Student: The target is a DUF2508 domain-containing protein from Bacillota: MENALSTYIGKLTGRFSGIKNSIKSEDTGRESQEMLECVQKAMTEWCEAEKFFENVSEPELVDYAIFRIEACKKRYMYLLKKAKDMGIKVDL

The starting minibinder is: MSEKAKELTKQLAKLMKNIIPELTFVFLLKVEEAGNDEELKREILRDMLEVYSEVDRVGNGEPTEEQVKEMIEKFDRFANKVEGIIAELN

In silico complex, binder last:
Amino acid sequence: MENALSTYIGKLTGRFSGIKNSIKSEDTGRESQEMLECVQKAMTEWCEAEKFFENVSEPELVDYAIFRIEACKKRYMYLLKKAKDMGIKVDL
Amino acid sequence: MSEKAKELTKQLAKLMKNIIPELTFVFLLKVEEAGNDEELKREILRDMLEVYSEVDRVGNGEPTEEQVKEMIEKFDRFANKVEGIIAELN
Repeated sequence: MENALSTYIGKLTGRFSGIKNSIKSEDTGRESQEMLECVQKAMTEWCEAEKFFENVSEPELVDYAIFRIEACKKRYMYLLKKAKDMGIKVDL
Repeated sequence: MSEKAKELTKQLAKLMKNIIPELTFVFLLKVEEAGNDEELKREILRDMLEVYSEVDRVGNGEPTEEQVKEMIEKFDRFANKVEGIIAELN
């Protein structure tokens, strides 16, 4: 198990090392890096909201859980719109 | 699992949680460039949430070896599907 996991981790690292380099902007690369960090955070928050909804049992929290999910979706869609407005392109 | 295998599993889950949103974002940008198929985007976002949730669960728990194998299989299936679609759009 240990050797298989270590090998697989190295394989994934190599396979996906170029993801950040595939995103290009006409401006400096700093905005592209900030965008990727925002995507990472937005994804984590969206997943946590979905998990919260799946585990909620109190009726009074159902509306909160639904609004939380919707807020996370809108933030993710905003990041996509912002990337388009910034002229970010994918070069694969 | 051994203590080293448990540590490597947490490392792998953390790596996957970094890859999944970045790969998905690249995918969404590519689909927007290629005609903005909304149904395809919704499908992949749902797949992404499912695999991310499983990876998070495995990384934060005490998984069996079988659960770790299932996580790897789901991740590979997701990544291969997304990269395959991106390749078709190029």

All structures and binding effects here are computed predictions, not measurements.

What do E65W and D76H do? Binder E65 touches target M1, and D76 hydrogen-bonds to target Y8 and rests against it.

Tutor: Predicted binding is about the same, so the parent sequence stays. W65 meets target L5 instead, while H76 keeps Y8 and adds a hydrogen bond to R15. New contacts need not bring a gain.

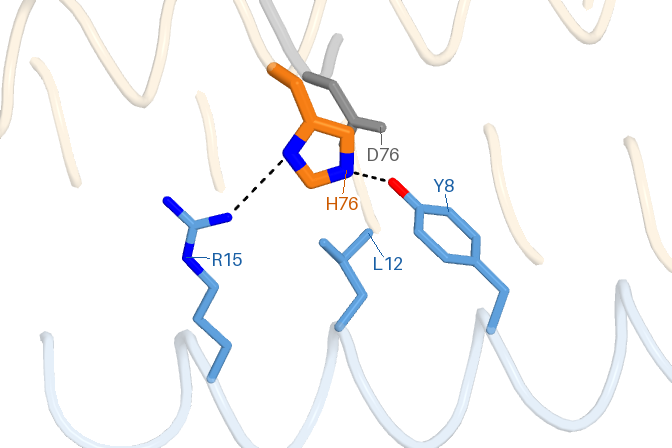
D76H near target Y8 and R15, with the old side chain gray, the new one orange and target residues blue. Only one of the repeated predictions is pictured each time, with dashes for its possible hydrogen bonds; the text follows the consensus of the predictions, so the two can differ.

Student: What about E33R with D76E? Binder E33 hydrogen-bonds to the backbone of target V90, and D76 to Y8.

Tutor: Again the prediction hardly moves, and neither mutation is kept. R33 bonds to the backbone of target I88. The longer E76 retains Y8 and reaches R15 for a salt bridge.

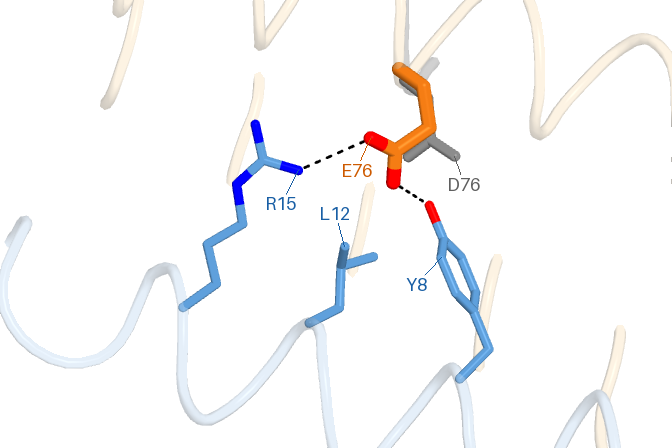
D76E beside target Y8, L12 and R15.

Student: And M48L, L49K and Y52W? On the target, these positions contact M43, W46 with C47, and T44 with C47, respectively.

Tutor: This variant is predicted to bind more weakly. L48 keeps M43, and W52 trades the hydrogen bond to T44 for one to E48. K49 pairs with target E50 but leaves W46 and C47, and that lost nonpolar cover may be the cost.

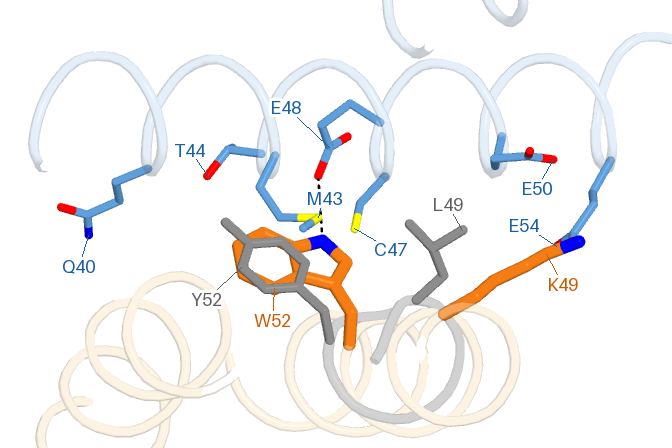
Y52W and L49K near target T44, C47, E48 and E50.

Student: Next come A5D, L12R and N90D. Binder L12 lies against target Y8 and I9, while A5 grazes the target's N-terminus and N90 its L92.

Tutor: The variant is predicted to bind much more weakly, and it has no reliable pose from which to read contacts. Forcing arginine into a nonpolar patch is a plausible cause, though either aspartate could contribute.

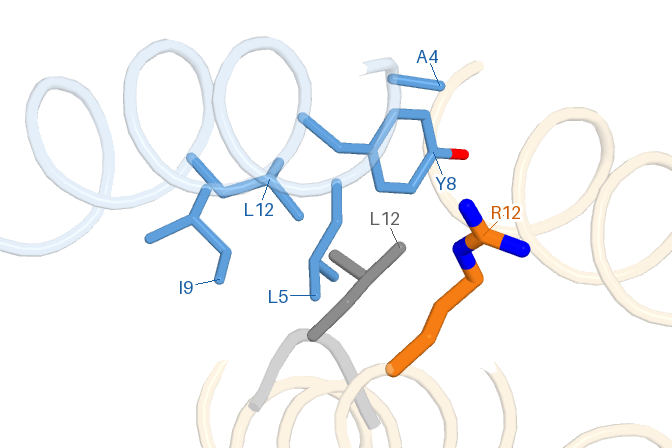
L12R with target L5, Y8, I9 and L12.

Student: How about E22F, F25W and K41Y? Binder E22 touches target I19, K41 skims L80, and F25 nestles among I23, M35, V39, L80 and A83.

Tutor: They are predicted to make it bind more weakly. F22 spreads over target F16, I19, K20, I23 and Q40, and Y41 finds no lasting partner. W25 meets L36 and Y76 but loses M35, L80 and A83, so the larger ring may fit that pocket poorly.

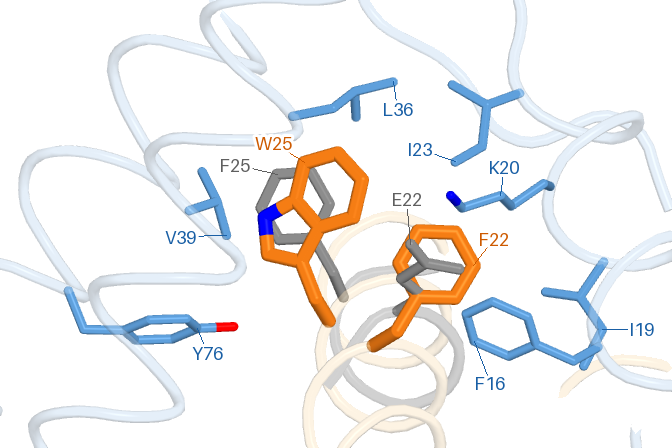
F25W and E22F among target F16, I19, I23, L36, V39 and Y76.

Student: What of M16N, F25L and L45F? Besides F25 in its pocket, binder M16 covers target Y8 and L12, and L45 covers W46 and Y76.

Tutor: This one, too, is expected to bind more weakly. F45 adds target M43, but N16 only brushes L12, and L25 contacts just I23, V39 and Q40. Both of these probably leave nonpolar surface uncovered.

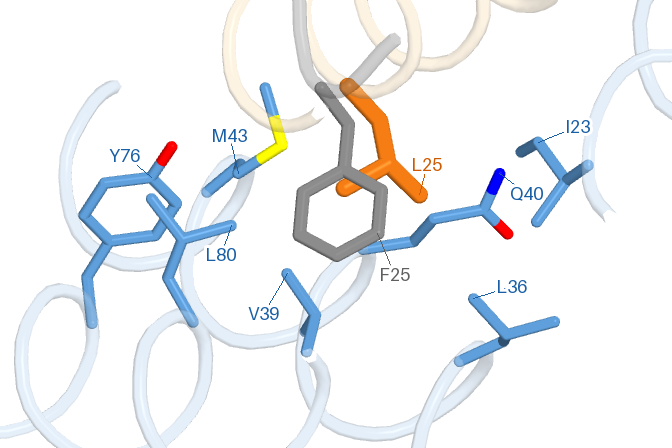
F25L near target I23, V39, Q40 and L80.

Student: Suppose we take E32K, E65K and E83Q. Binder E32 and E83 form salt bridges with target K84 and R15, and E65 touches M1.

Tutor: The prediction is that it binds more weakly. K65 still touches M1, Q83 keeps a hydrogen bond to R15, and K32 puts a positive charge beside K84. Losing both salt bridges is the likely reason.

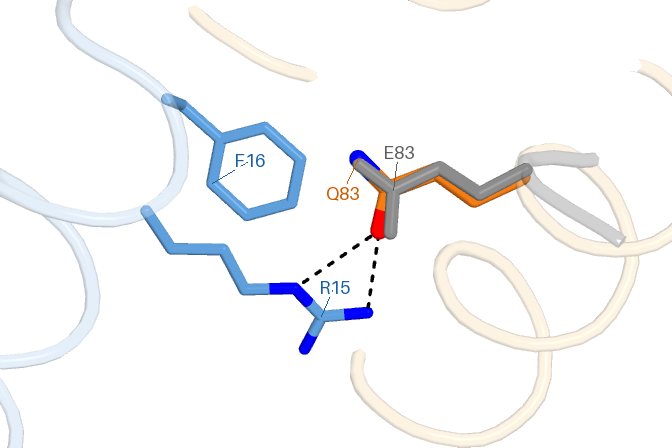
E83Q beside target R15 and F16.

Student: And F25K, M48K and D76E? Binder F25 fills the pocket around target V39, M48 touches M43, and D76 bonds to Y8.

Tutor: The variant is predicted to bind far more weakly, with a shifted pose. K25 touches only target Y76, and K48 has no stable contact. E76 bridges to R15 as it did in the neutral variant, so suspicion falls on the lysines at nonpolar sites.

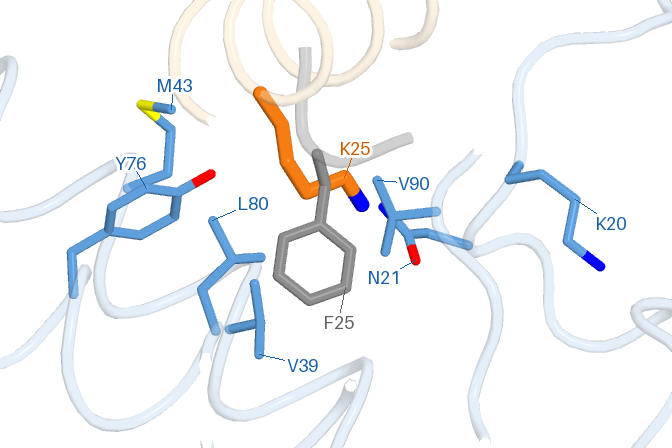
F25K with target V39, M43, Y76 and L80.

Student: What happens with L12F and T24N? Binder L12 sits against target Y8 and I9, and T24 lies at the edge of Y76.

Tutor: The pair is predicted to bind more weakly. N24 hydrogen-bonds to Y76, and F12 adds target L12. However, binder L8 loses target I9, and M16 loses target Y8 and L12, so the ring may crowd its neighbours.

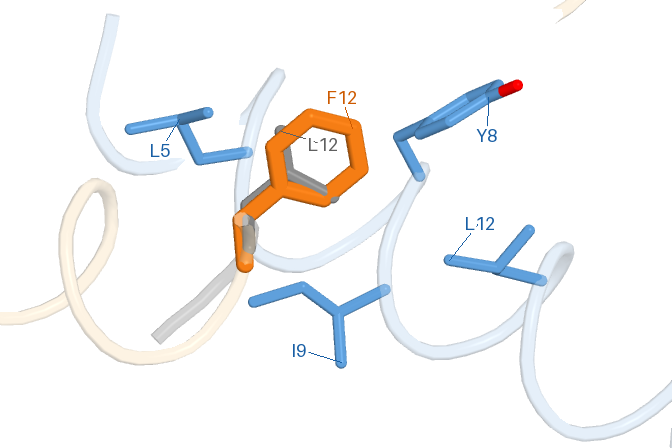
L12F against target Y8, I9 and L12.

Student: How do L8H and I72V fare? Binder L8 contacts target E2, L5 and I9, and I72 contacts Y8.

Tutor: Computed binding is essentially unchanged, and the parent sequence stands. V72 still reaches Y8. H8 loses I9 but hydrogen-bonds to the backbone of E2, which may compensate.

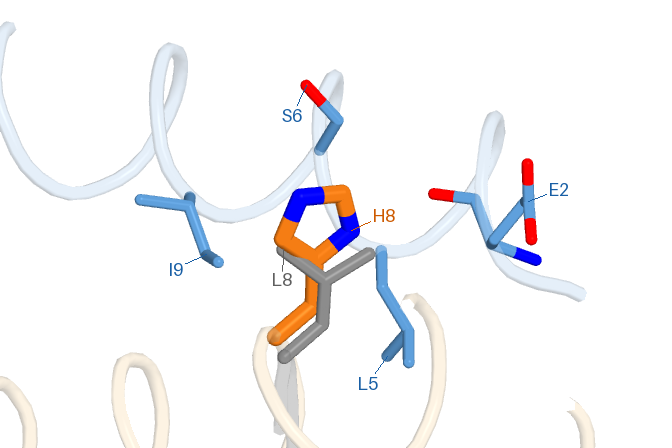
L8H near target E2, L5 and I9.

Student: Consider L28A, L29D and E65L. Binder L28 rests on target Y76 and L80, L29 on L80 and V90, and E65 on M1.

Tutor: That variant is modelled to bind more weakly. L65 keeps M1, but A28 and D29 hardly reach the target, and binder F25 slips away from M35 and V39. The leucines probably help seat that ring.

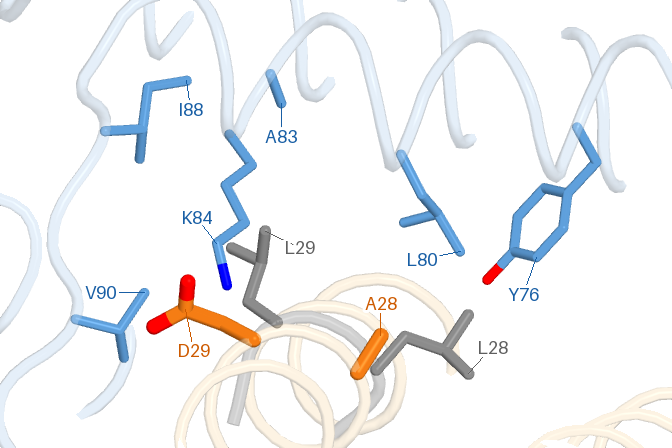
L29D and L28A facing target Y76, L80, K84 and V90.

Student: What about L49A with D76E? Binder L49 touches target W46 and C47, and D76 bonds to Y8.

Tutor: This variant is predicted to bind more tightly and becomes the parent sequence. A49 keeps only W46, while E76 holds Y8 and bridges to R15. Elsewhere, binder E22 gains a salt bridge with target K20, and L23 meets F16. These may explain the gain, but D76E brought none alongside E33R, so neither mutation gets sole credit.

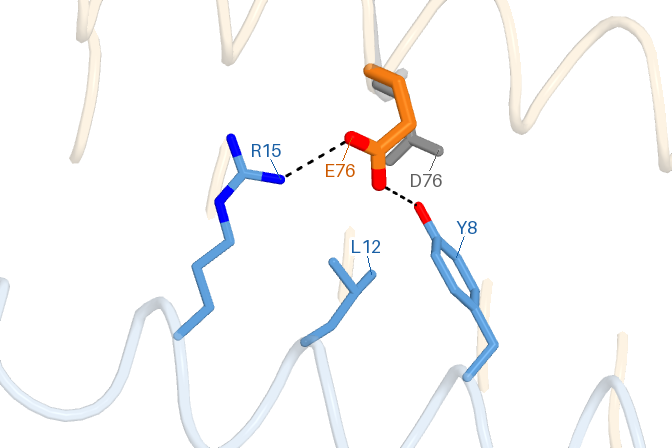
D76E with target Y8, L12 and R15.

Student: From there, what do E22R, L45F and V68F do? Binder E22 now engages target K20, L36 and Q40, L45 touches W46, Y76 and M77, and V68 touches M1.

Tutor: Together they are predicted to make it bind much more weakly. F68 adds target L5, but F45 only grazes W46 and R22 touches only I19. Reversing the charge near K20 and losing the packing at 45 could both matter.

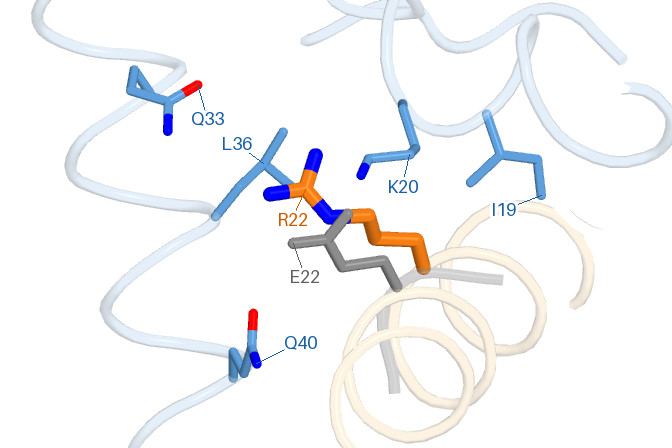
E22R near target I19, K20, L36 and Q40.

Student: And T24I, E33R and A49F? Binder T24 brushes target Y76, E33 bonds to the V90 backbone, and A49 touches W46.

Tutor: The variant is predicted to bind more tightly, so all three enter the parent sequence. I24 lightly touches target M43 and Y76, and R33 has no consistent partner. F49 spans W46, C47 and E50, making its broad ring the likeliest contributor, though no variant isolates it.

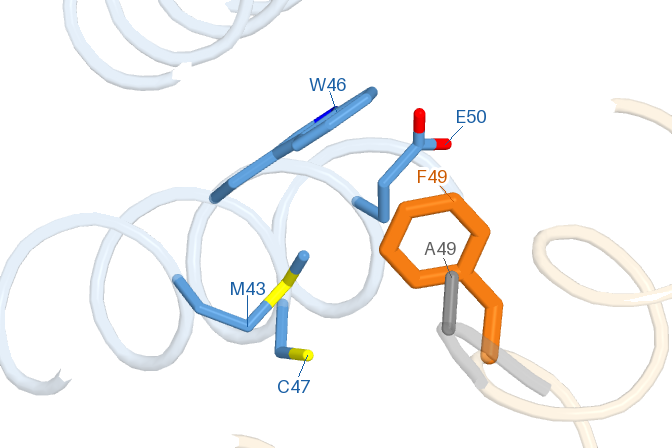
A49F beside target W46, C47 and E50.

Student: What follows from P21L and I72V? Binder P21 lies against target Q40 and M43, and I72 against Y8.

Tutor: Predicted binding stays about level, and neither is adopted. L21 keeps M43 and V72 keeps Y8, which may be enough at these sites.

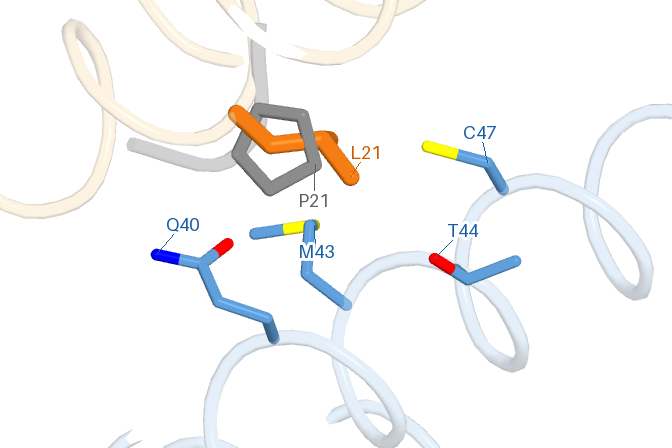
P21L near target Q40 and M43.

Student: How about K4L, L8F and L15V? Binder K4 touches target E2, L8 touches E2, L5 and I9, and L15 touches target L12.

Tutor: No real change is predicted, so the parent sequence remains. L4 keeps E2 and F8 adds S6, while V15 withdraws from target L12. Either these positions are tolerant or small gains and losses cancel.

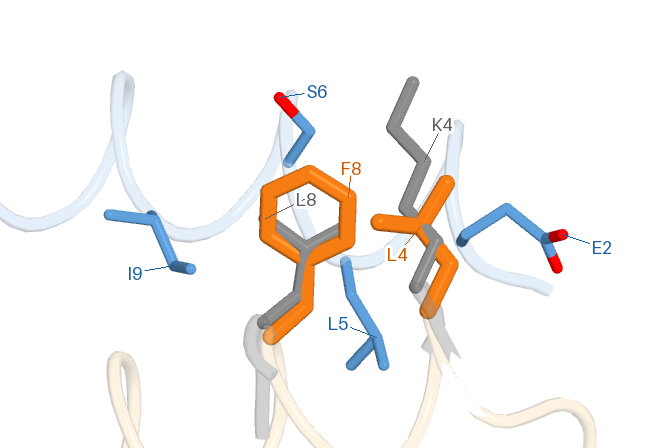
L8F and K4L along target E2, L5, S6 and I9.

Student: What about F49L and S53K? Binder F49 covers target W46, C47 and E50, and S53 just reaches E54.

Tutor: The pair is predicted to bind far more weakly. Yet L49 keeps the same partners, and K53 forms a salt bridge with E54. Binder M48 loses target C47, and Y52 switches its hydrogen bond from E48 to T44, but the contacts do not explain so large a drop.

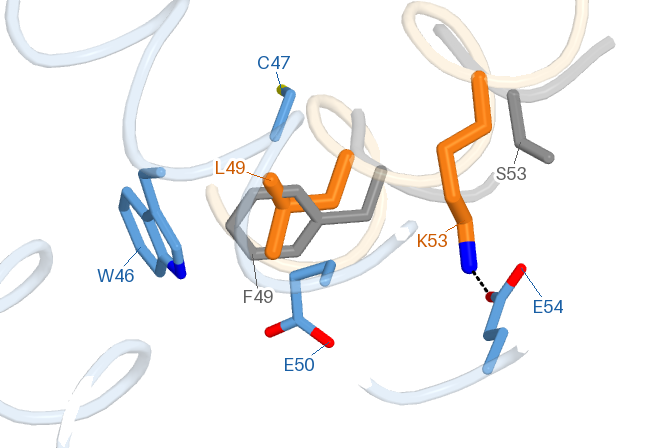
F49L and S53K facing target W46, C47, E50 and E54.

Student: And E22L, F25Y and D56E? Binder E22 and D56 form salt bridges with target K20 and K51, and F25 sits among I23, L36, V39, L80, A83 and I88.

Tutor: This variant is expected to bind more weakly, and its pose moves. L22 meets target I19 and V90, E56 bonds to T44, and both salt bridges vanish. Y25 lies against M77 and L80 and bonds to the Y76 backbone, perhaps because its hydroxyl is unwelcome in the nonpolar pocket.

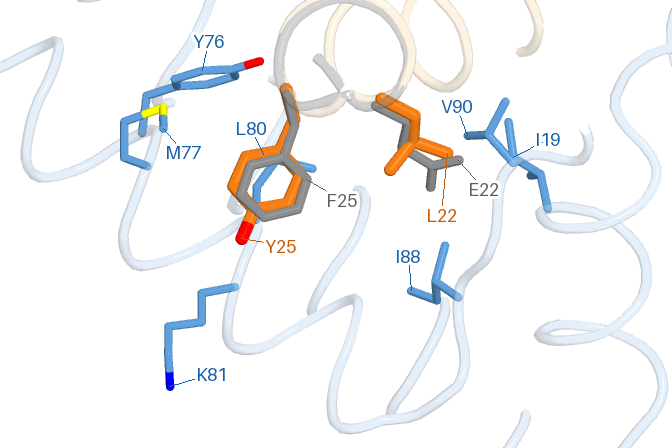
F25Y and E22L near target I19, Y76, M77, L80 and V90, with the old binder laid onto the new pose.

Student: Which design is best overall?

Tutor: The one carrying T24I, E33R, L49F and D76E, which is predicted to bind much more tightly than the start, with a confidently modelled interface: MSEKAKELTKQLAKLMKNIIPELIFVFLLKVERAGNDEELKREILRDMFEVYSEVDRVGNGEPTEEQVKEMIEKFERFANKVEGIIAELN

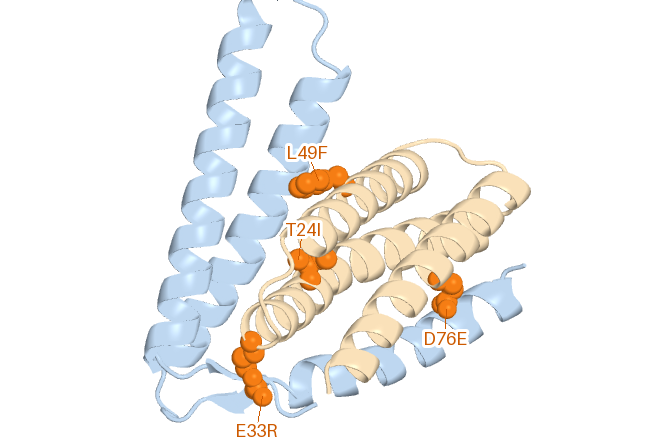
The final complex, with the target pale blue, the binder pale orange and side chains that differ from the start as orange spheres.

Student: So what does this target want from a binder?

Tutor: The predictions favor a nonpolar core flanked by acidic side chains, although mutations always came in groups, so each preference is an inference. Binder position 25 suits phenylalanine, in the pocket around target I23, V39 and L80, with leucines at 28 and 29 beside it. Leucine at 12 suits target Y8 and I9, and phenylalanine at 49 suits W46 and C47. Around these, binder E22, E32 and D56 pair with target K20, K84 and K51, while E76 and E83 meet R15. Positions 8, 21 and 72 appear more forgiving.

The predictions argue against charges at 12, 25, 29, 48 or 49, against swapping F25 for a larger, smaller or more polar residue, and against reversing the acids that face target lysines. They also warn against counting on a new salt bridge, especially one that costs nonpolar packing.